# Nanobody changes at the interface with a Bacillus cereus group protein

The target is Group-specific protein, from the Bacillus cereus group.

Target sequence: MKQVKHNDFYFGKVKWNEMFEDELDLVNALKLIEIDKFKKNCNGYEFIEGFQKTLMRKGELSKPQMTQLKRLAKQVYKYHNNL

Starting nanobody, numbered sequentially along the chain: QVQLVESGGGLVQAGGSLRLSCAASGRIFGVLKVGWFRQAPGKERESVAAISGSGSKTHYADSVKGRFTISRDNSKNTVYLQMNSLKPEDTAVYYCAASRRPRGLTEEEVNYWGQGTQVTVSS

Predicted starting complex, target first:
């Protein structure tokens, strides 16, 4: 199976589904973000915080919200891998 | 740091069942790909099963498909291997393994290893 390469990650060559196995895996990673720590280290925290609140309230993200989360997948991945 | 502790190994008759547990420290366990490897005496360590961080995807070695089931409970930071229809050739030390990489779980990709738990299947 293909491994995410360090250089590909830093040069923006890695797609969201090369960072996470599927949408459920990405949403799981989103749920596990400690938002106060994320705010200190990553751009886009307002979207992430909003998505966490939506998941708490509704249990799922809308299709447009999922699309936006995919655009932020790199930030979610970096947070969990200390990059 | 993540520390992995296996439990649930033991001696069982052929045809029997065992459930292995891999308990982990650390909040990031839920994003890790986790799997089980096994090593029989005199043999190379081999991959048995793996599960994605969310639990959405599973993979099994051909020799165990239909008999073993991997699962996880992220609220307990635990991964399970349910082993049914056990055979003498399943006798091995079973290791829990975890990787920060989202795809594949080869031995080279493993970031954290447990110490192993012995499974012995008698005929």
């Amino acid at each position: 199976m293909k491994q995410v390469k360090h250089n590909d990650f830093y040069f923006g060559k890695v797609k969201w589904n090369e960072m996470f196995e599927d949408e459920l895996d990405l949403v799981n990673a989103l749920k596990l973000i400690e938002i106060d720590k994320f705010k200190k280290n990553c751009n886009g925290y307002e979207f992430i915080e909003g998505f966490q609140k939506t998941l708490m309230r509704k249990g799922e993200l809308s299709k447009p919200q999922m699309t936006q989360l995919k655009r932020l997948a790199k930030q979610v991945y970096k947070y969990h891998n200390n990059l | 740091q993540v520390q992995l502790v296996e439990s649930g190994g033991g001696l069982v008759q052929a045809g029997g069942s065992l459930r292995l547990s891999c308990a982990a420290s650390g909040r990031i366990f839920g994003v890790l790909k986790v799997g089980w490897f096994r090593q029989a005496p005199g043999k190379e360590r081999e991959s048995v099963a793996a599960i994605s961080g969310s639990g959405s995807k599973t993979h099994y070695a051909d020799s165990v498909k239909g008999r073993f089931t991997i699962s996880r409970d992220n609220s307990k930071n635990t991964v399970y291997l349910q082993m049914n229809s056990l055979k003498p050739e399943d006798t091995a030390v079973y290791y829990c393994a975890a990787s920060r990489r989202p795809r594949g779980l080869t031995e080279e990709e493993v970031n954290y290893w447990g110490q192993g738990t012995q499974v012995t299947v008698s005929s």

All structures and binding effects described here are predicted by computation, and none is measured.

## Val31Ile, Arg100Gly and Arg101Asn

In the starting parent sequence, CDR1 residue Val31 rests against target Ala29, Leu32 and His80, while Arg100 and Arg101 in CDR3 touch target Asn81 and Gln3, respectively. The mutant ranks worse and is dropped. It has no reliable pose, possibly because the shorter CDR3 residues cannot replace the arginine contacts.

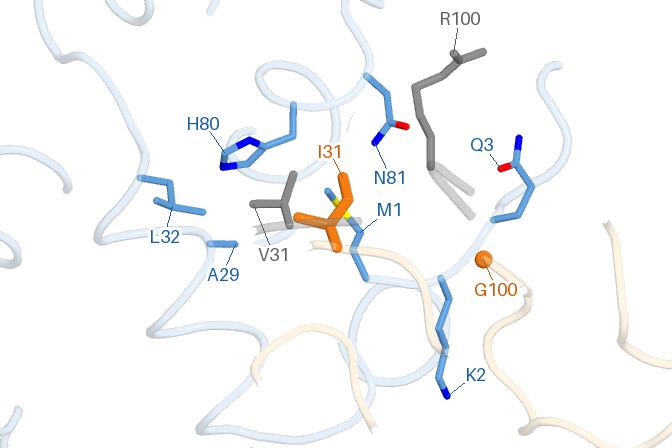
Val31Ile and Arg100Gly near target Leu32, His80 and Asn81, with old side chains gray, new ones orange and target residues blue. Throughout, dashed lines are the polar contacts of just the one model drawn; the text follows the consensus of the predictions, so the two can differ.

## Val31Thr, Ser52Arg, Gly53Asp and Pro102Leu

Val31 becomes polar, and charges replace CDR2 residues Ser52 and Gly53, which graze target Asp25. Leucine replaces Pro102, which lies against target Met19 and Tyr77. This combination ranks worse, so the parent sequence stays. Its placement is uncertain, but the new aspartate may repel target Asp25.

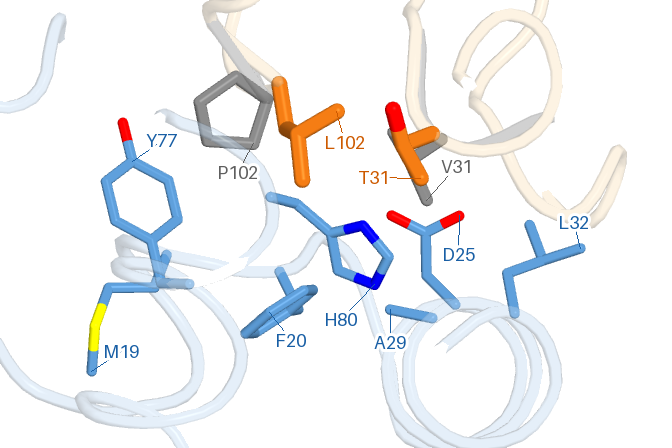
Val31Thr and Pro102Leu overlaid on the parent pose, near target Met19, Leu32 and Tyr77.

## Ile28Thr, Lys33Pro and Gly104Leu

Lys33 in CDR1 forms a salt bridge with target Glu21, whereas binder Ile28 and Gly104 have no lasting contacts. The ranking is essentially unchanged, and the parent sequence is kept. The bridge disappears, but Thr28 now meets target His80 and binder Arg103 meets target Glu21, which may compensate.

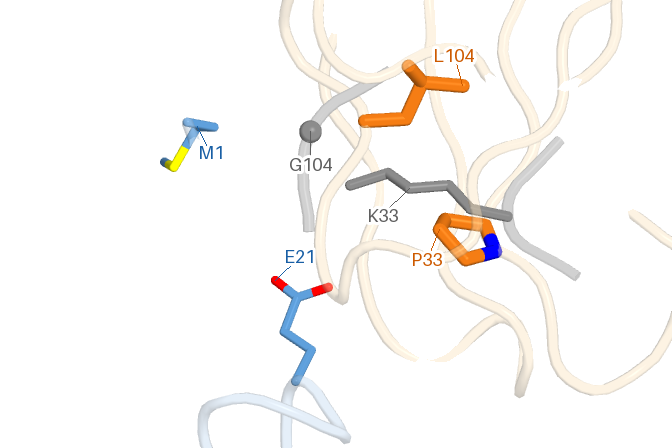
Lys33Pro and Gly104Leu with target Met1 and Glu21.

## Val31Ile, Lys33Pro, Pro102Phe and Glu109Asn

Larger hydrophobic residues replace Val31, beside target Leu32, and Pro102, beside target Met19 and Tyr77. Proline replaces the salt-bridging Lys33, and Glu109, without a steady partner, becomes neutral. The mutant ranks far better and becomes the parent sequence.

In a shifted pose, Ile31 adds target Asn28 to the valine's contacts, and Phe102 sits against target Phe20, Tyr77 and His80. Neither Pro33 nor Asn109 holds a contact. Binder Lys57 gains a salt bridge to target Glu21, Arg100 hydrogen-bonds to the target His80 backbone, and Arg103 reaches target Phe20. Binder Gly30 loses its backbone bond to target Asn28, and Ser54 its packing against target Asp25. Fuller coverage of the nonpolar and aromatic surface is a likely reason for the gain, although no change is tested alone.

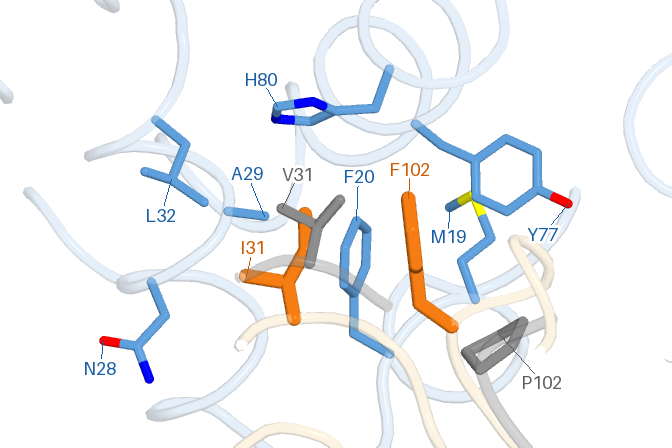
Pro102Phe and Val31Ile with target Phe20, Leu32, Tyr77 and His80.

## Ile28Thr, Gly30Ser and Asn111Asp

Ile28 brushes target Leu32 and His80, Gly30 has no steady partner, and Asn111 in CDR3 touches target Val4. Ranking better, this mutant takes over as the parent sequence.

Asp111 forms a salt bridge with target Lys5, hydrogen-bonds to target His6 and packs against target Lys2 and His6. Binder Glu108 adds a backbone hydrogen bond to target Lys5, while Thr28 and Ser30 make only glancing contacts. Pairing an acid with this basic N-terminal stretch is the most plausible explanation.

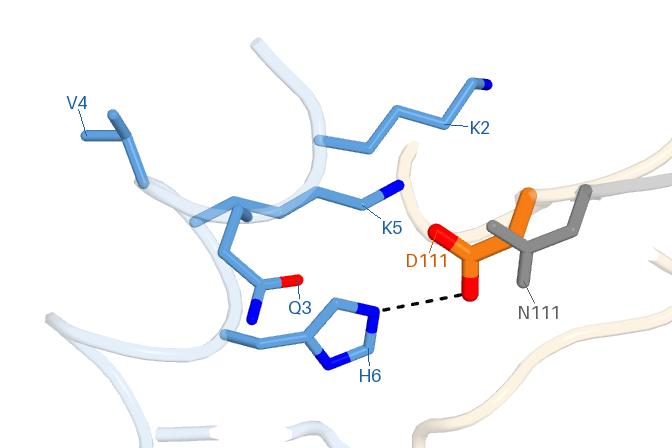
Asn111Asp with target Lys2, Val4, Lys5 and His6.

## Ile31Ala, Phe102Tyr and Glu108Asp

Ile31 covers the target helix around Leu32, Phe102 contacts the target's aromatic cluster, and Glu108 bonds through its backbone to target Lys5. The mutant ranks far worse and is discarded. No dependable pose emerges. Alanine may leave a gap, or the tyrosine hydroxyl may fit poorly among the rings.

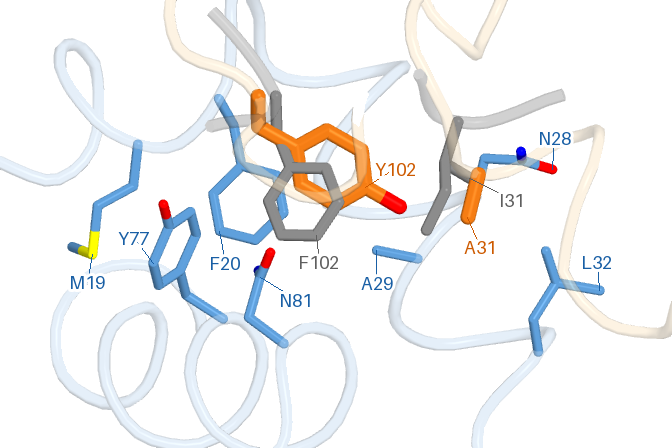
Phe102Tyr and Ile31Ala with target Phe20, Leu32 and Tyr77.

## Thr28Lys, Ser30Glu, Arg101Phe and Asn109Gly

Thr28 and Ser30 skim target Leu32, Arg101 leans on target Phe9, and Asn109 grazes target Lys5. The result ranks far worse, leaving the parent sequence in place.

Lys28 hydrogen-bonds to target His80, Glu30 touches target Leu32, and Phe101 meets target Val4, His6 and Tyr77. Binder Arg100 gains a bond to target His6. However, binder Arg27, Arg100 and Arg103 lose their hydrogen bonds to the target backbone at Leu32, His80 and Met19, respectively, which may outweigh the additions.

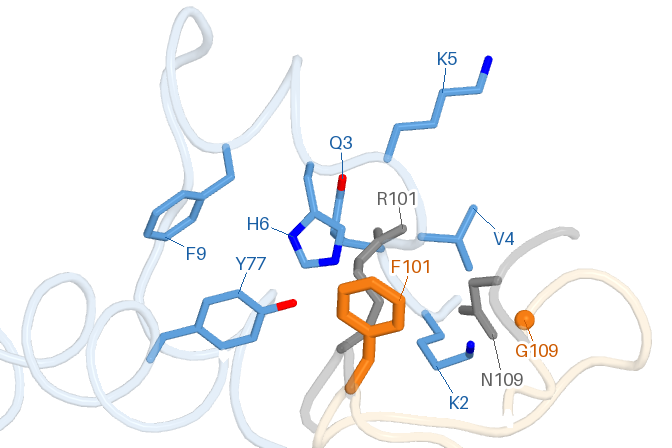
Arg101Phe and Asn109Gly with target Val4, His6, Phe9 and Tyr77.

## Ser54Asn, Ser56His, Lys57Asn and Arg103Met

Ser54 and Ser56 hydrogen-bond to target Asp25 and Asp22, and Lys57 touches target Glu21. Arg103 lies along target Asn17 to Glu21, bonding to the backbone. The mutant ranks far worse and is not kept. Its pose is unresolved, but bulkier CDR2 residues may disrupt the close hydroxyl bonds to the aspartates.

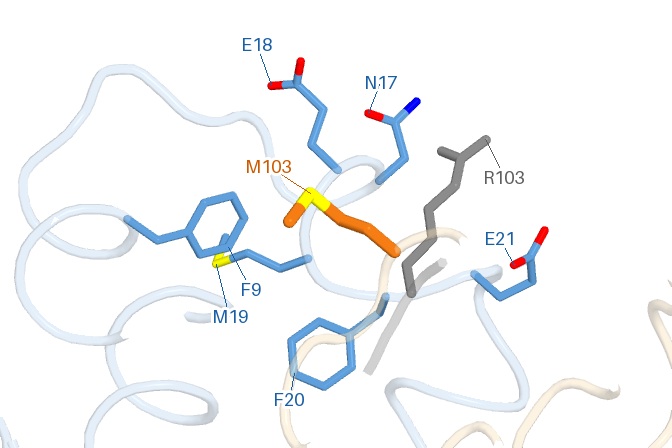
Arg103Met overlaid on the parent pose, beside target Asn17 to Glu21.

## Ser52Tyr, Ser54Ile, Arg101Tyr and Phe102Lys

Ser52 touches target Glu21, Ser54 bonds to target Asp25, and Arg101 and Phe102 contact target aromatic rings. These changes rank far worse and are dropped. No convincing complex is predicted, perhaps because isoleucine lacks serine's hydroxyl and lysine brings charge to a largely nonpolar patch.

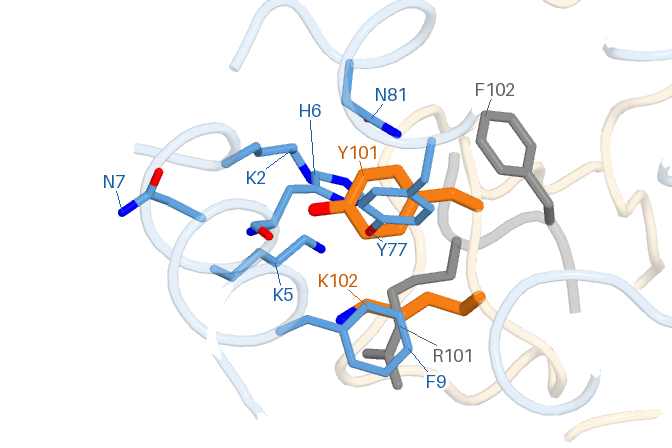
Arg101Tyr and Phe102Lys overlaid on the parent pose, near target Phe9 and Tyr77.

## Val34Met, Ser54Gly and Phe102Pro

Val34 in CDR1 has no stable target contact, Ser54 meets target Leu24 and Asp25, and Phe102 meets target Phe20, Tyr77 and His80. The parent sequence stays, as the mutant ranks far worse. It cannot be placed reliably, which could reflect losing the ring, the hydroxyl or both.

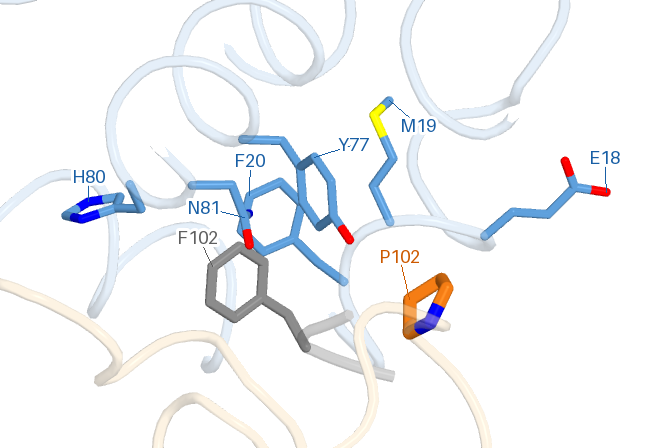
Phe102Pro with target Phe20, Tyr77 and His80.

## Ser54Ala, Arg101Ser and Arg103Met

Ser54 bonds to target Asp25, Arg101 touches target Phe9, and Arg103 bonds to the target backbone at Asn17 and Met19. This mutant ranks far worse and is set aside. Its contacts are uncertain, though removing the arginines plausibly weakens predicted attraction to the acidic target surface.

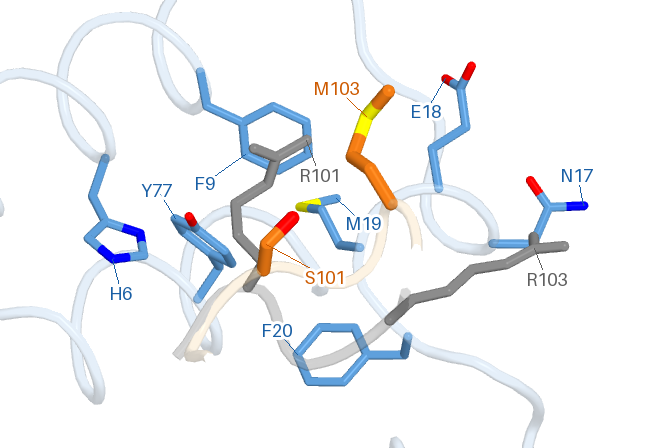
Arg103Met and Arg101Ser overlaid on the parent pose, near target Phe9, Asn17 and Glu18.

## Arg27Pro, Ser56Ala and Arg103Asn

Arg27 in CDR1 and Arg103 hydrogen-bond to the target backbone, and Ser56 to target Asp22. The ranking is far worse, and nothing is carried forward. No clear pose is found. Proline and alanine lack side-chain donors, and asparagine may be too short to stand in for arginine.

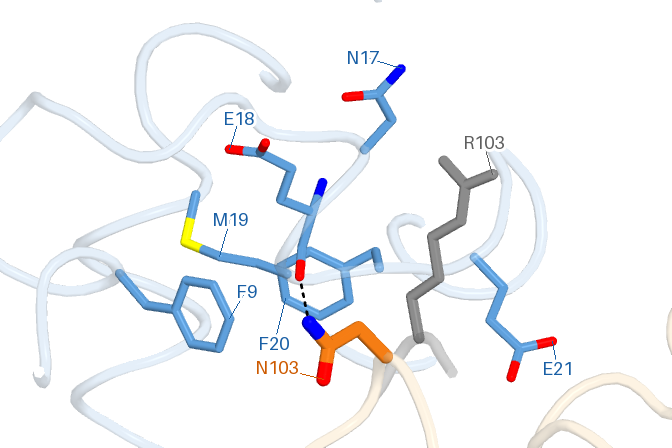
Arg103Asn with target Asn17 to Glu21.

## Ser52His, Asn109Gln, Val110Ile and Asp111Gly

Ser52 contacts target Glu21. Target Lys5 is grazed by binder Asn109, bonded by the Val110 backbone and salt-bridged by Asp111. The mutant ranks far worse and is rejected. Its placement is doubtful, with loss of the Asp111 charge a plausible contributor.

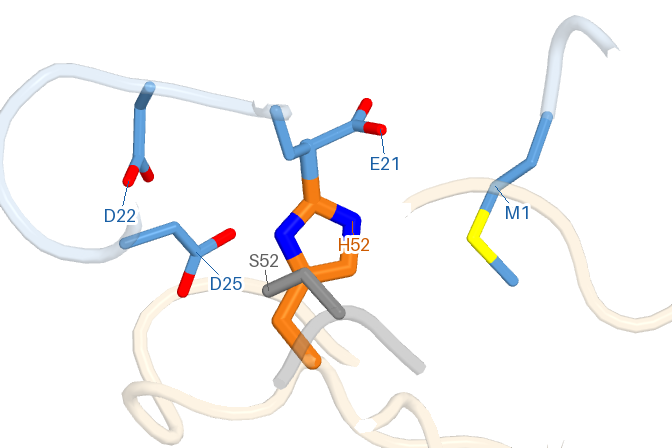
Ser52His with target Glu21, Asp22 and Asp25.

## Thr28Ile, Gly53Lys and Phe102Asp

Thr28 lightly touches target Leu32 and His80, Gly53 skims target Asp25, and Phe102 rests on the target's aromatic cluster. Ranking far worse, the mutant is dropped. It has no trustworthy pose, and burying aspartate among the rings would probably be costly.

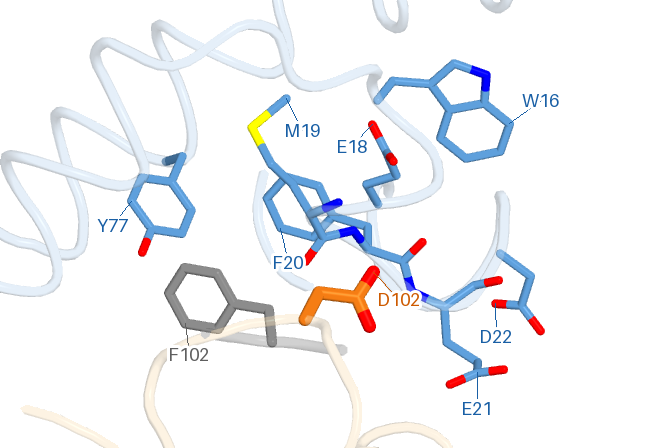
Phe102Asp overlaid on the parent pose, near target Phe20 and Tyr77.

## Thr28Trp, Arg100Ser, Arg103Met and Val110Tyr

Thr28 brushes target Leu32, while Arg100 hydrogen-bonds to target His80 and Asn81, Arg103 to target Asn17 and Met19, and Val110 to target Lys5. The combination ranks far worse and is not retained. Its contacts are unresolved, so lost arginine bonds and added bulk both remain possible causes.

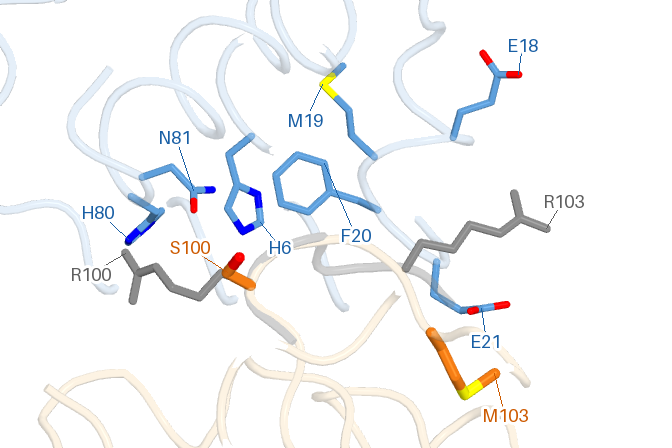
Arg103Met and Arg100Ser overlaid on the parent pose, near target Met19, His80 and Asn81.

## Gly53Asp, Arg100Leu and Val110Tyr

Gly53 borders target Asp25, Arg100 bonds to target His80 and Asn81, and the Val110 backbone bonds to target Lys5. The mutant ranks far worse than the parent sequence, which stays. No pose is well supported. Aspartate may repel its acidic neighbor, and leucine cannot make side-chain hydrogen bonds.

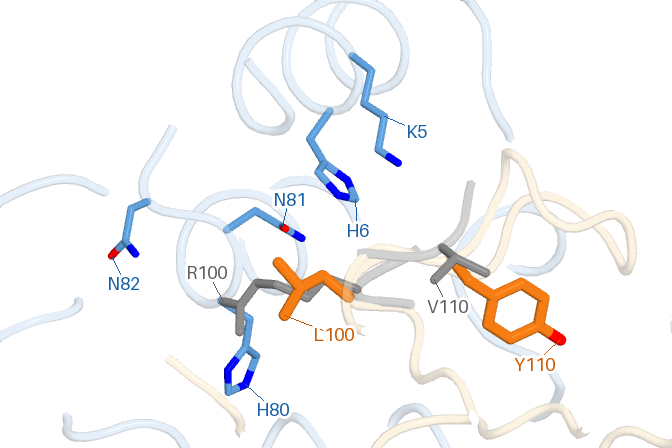
Arg100Leu and Val110Tyr overlaid on the parent pose, near target Lys5, His80 and Asn81.

## Ser30Gly, Phe102Pro, Asn109Glu and Asp111Asn

These changes restore starting residues. Ser30 and Asn109 make marginal contacts, whereas Phe102 engages the target's aromatic cluster and Asp111 its basic N-terminus. The reversion ranks far worse and is discarded. It lacks a reliable pose, consistent with a role for the ring, the acid or both.

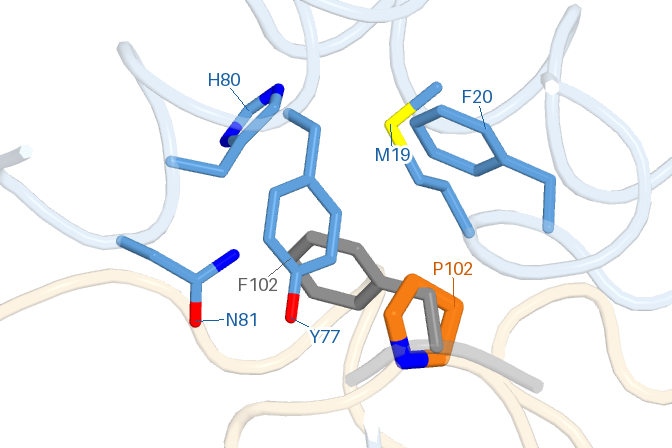
Phe102Pro with target Met19, Phe20, Tyr77 and His80.

## Arg101His, Arg103Ile, Gly104Arg and Asn109Lys

Arg101 touches target Phe9, Arg103 follows target Asn17 to Glu21, and Gly104 and Asn109 graze target Glu21 and Lys5, respectively. This mutant ranks far worse and is not adopted. Its pose is uncertain, but isoleucine lacks arginine's reach, and Lys109 may repel target Lys5.

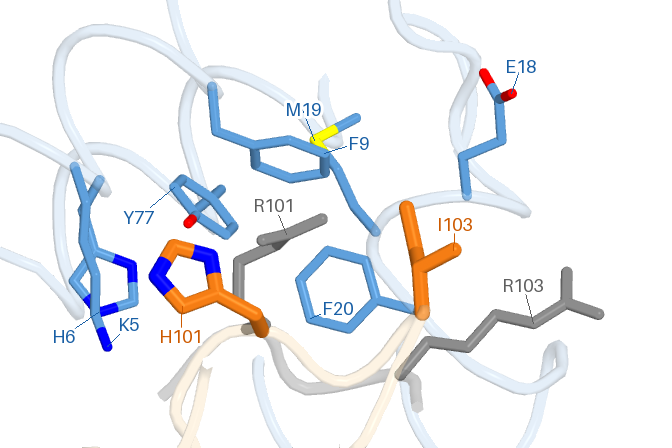
Arg103Ile and Arg101His overlaid on the parent pose, near target Phe9, Met19 and Phe20.

## The resulting design and the target's preferences

The best design carries Ile28Thr, Gly30Ser, Val31Ile, Lys33Pro, Pro102Phe, Glu109Asn and Asn111Asp. It ranks far better than the start, and its interface is predicted with confidence.

Final sequence: QVQLVESGGGLVQAGGSLRLSCAASGRTFSILPVGWFRQAPGKERESVAAISGSGSKTHYADSVKGRFTISRDNSKNTVYLQMNSLKPEDTAVYYCAASRRFRGLTEENVDYWGQGTQVTVSS

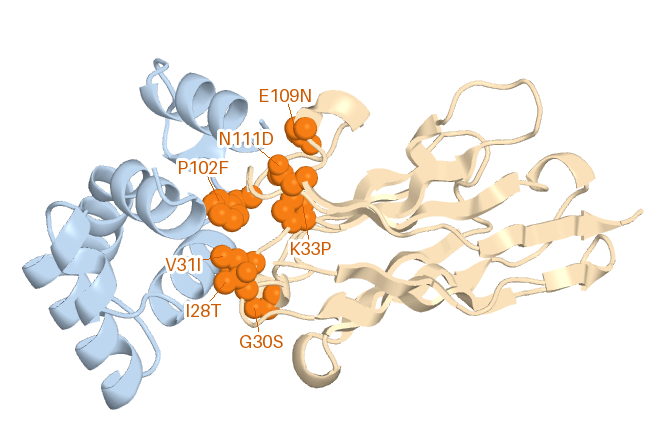
The final complex, with the target pale blue, the binder pale orange and side chains that differ from the start as orange spheres.

Because changes always come in groups, individual preferences are inferred. The predictions favor hydrophobic packing from binder Ile31 against target Ala29, Leu32 and His80, and from Phe102 against target Phe20, Tyr77 and His80. They also favor an acid at binder position 111 facing target Lys5 and His6, and small hydroxyl side chains at 54 and 56 facing target Asp25 and Asp22. Arginines at binder positions 27, 100 and 103 offer long hydrogen-bond donors that reach the target backbone.

The predictions disfavor mutants that shrink binder position 31, replace Phe102 with proline, tyrosine or a charged residue, or remove Asp111 or the interface arginines. They likewise argue against added bulk or charge at binder positions 52 and 53.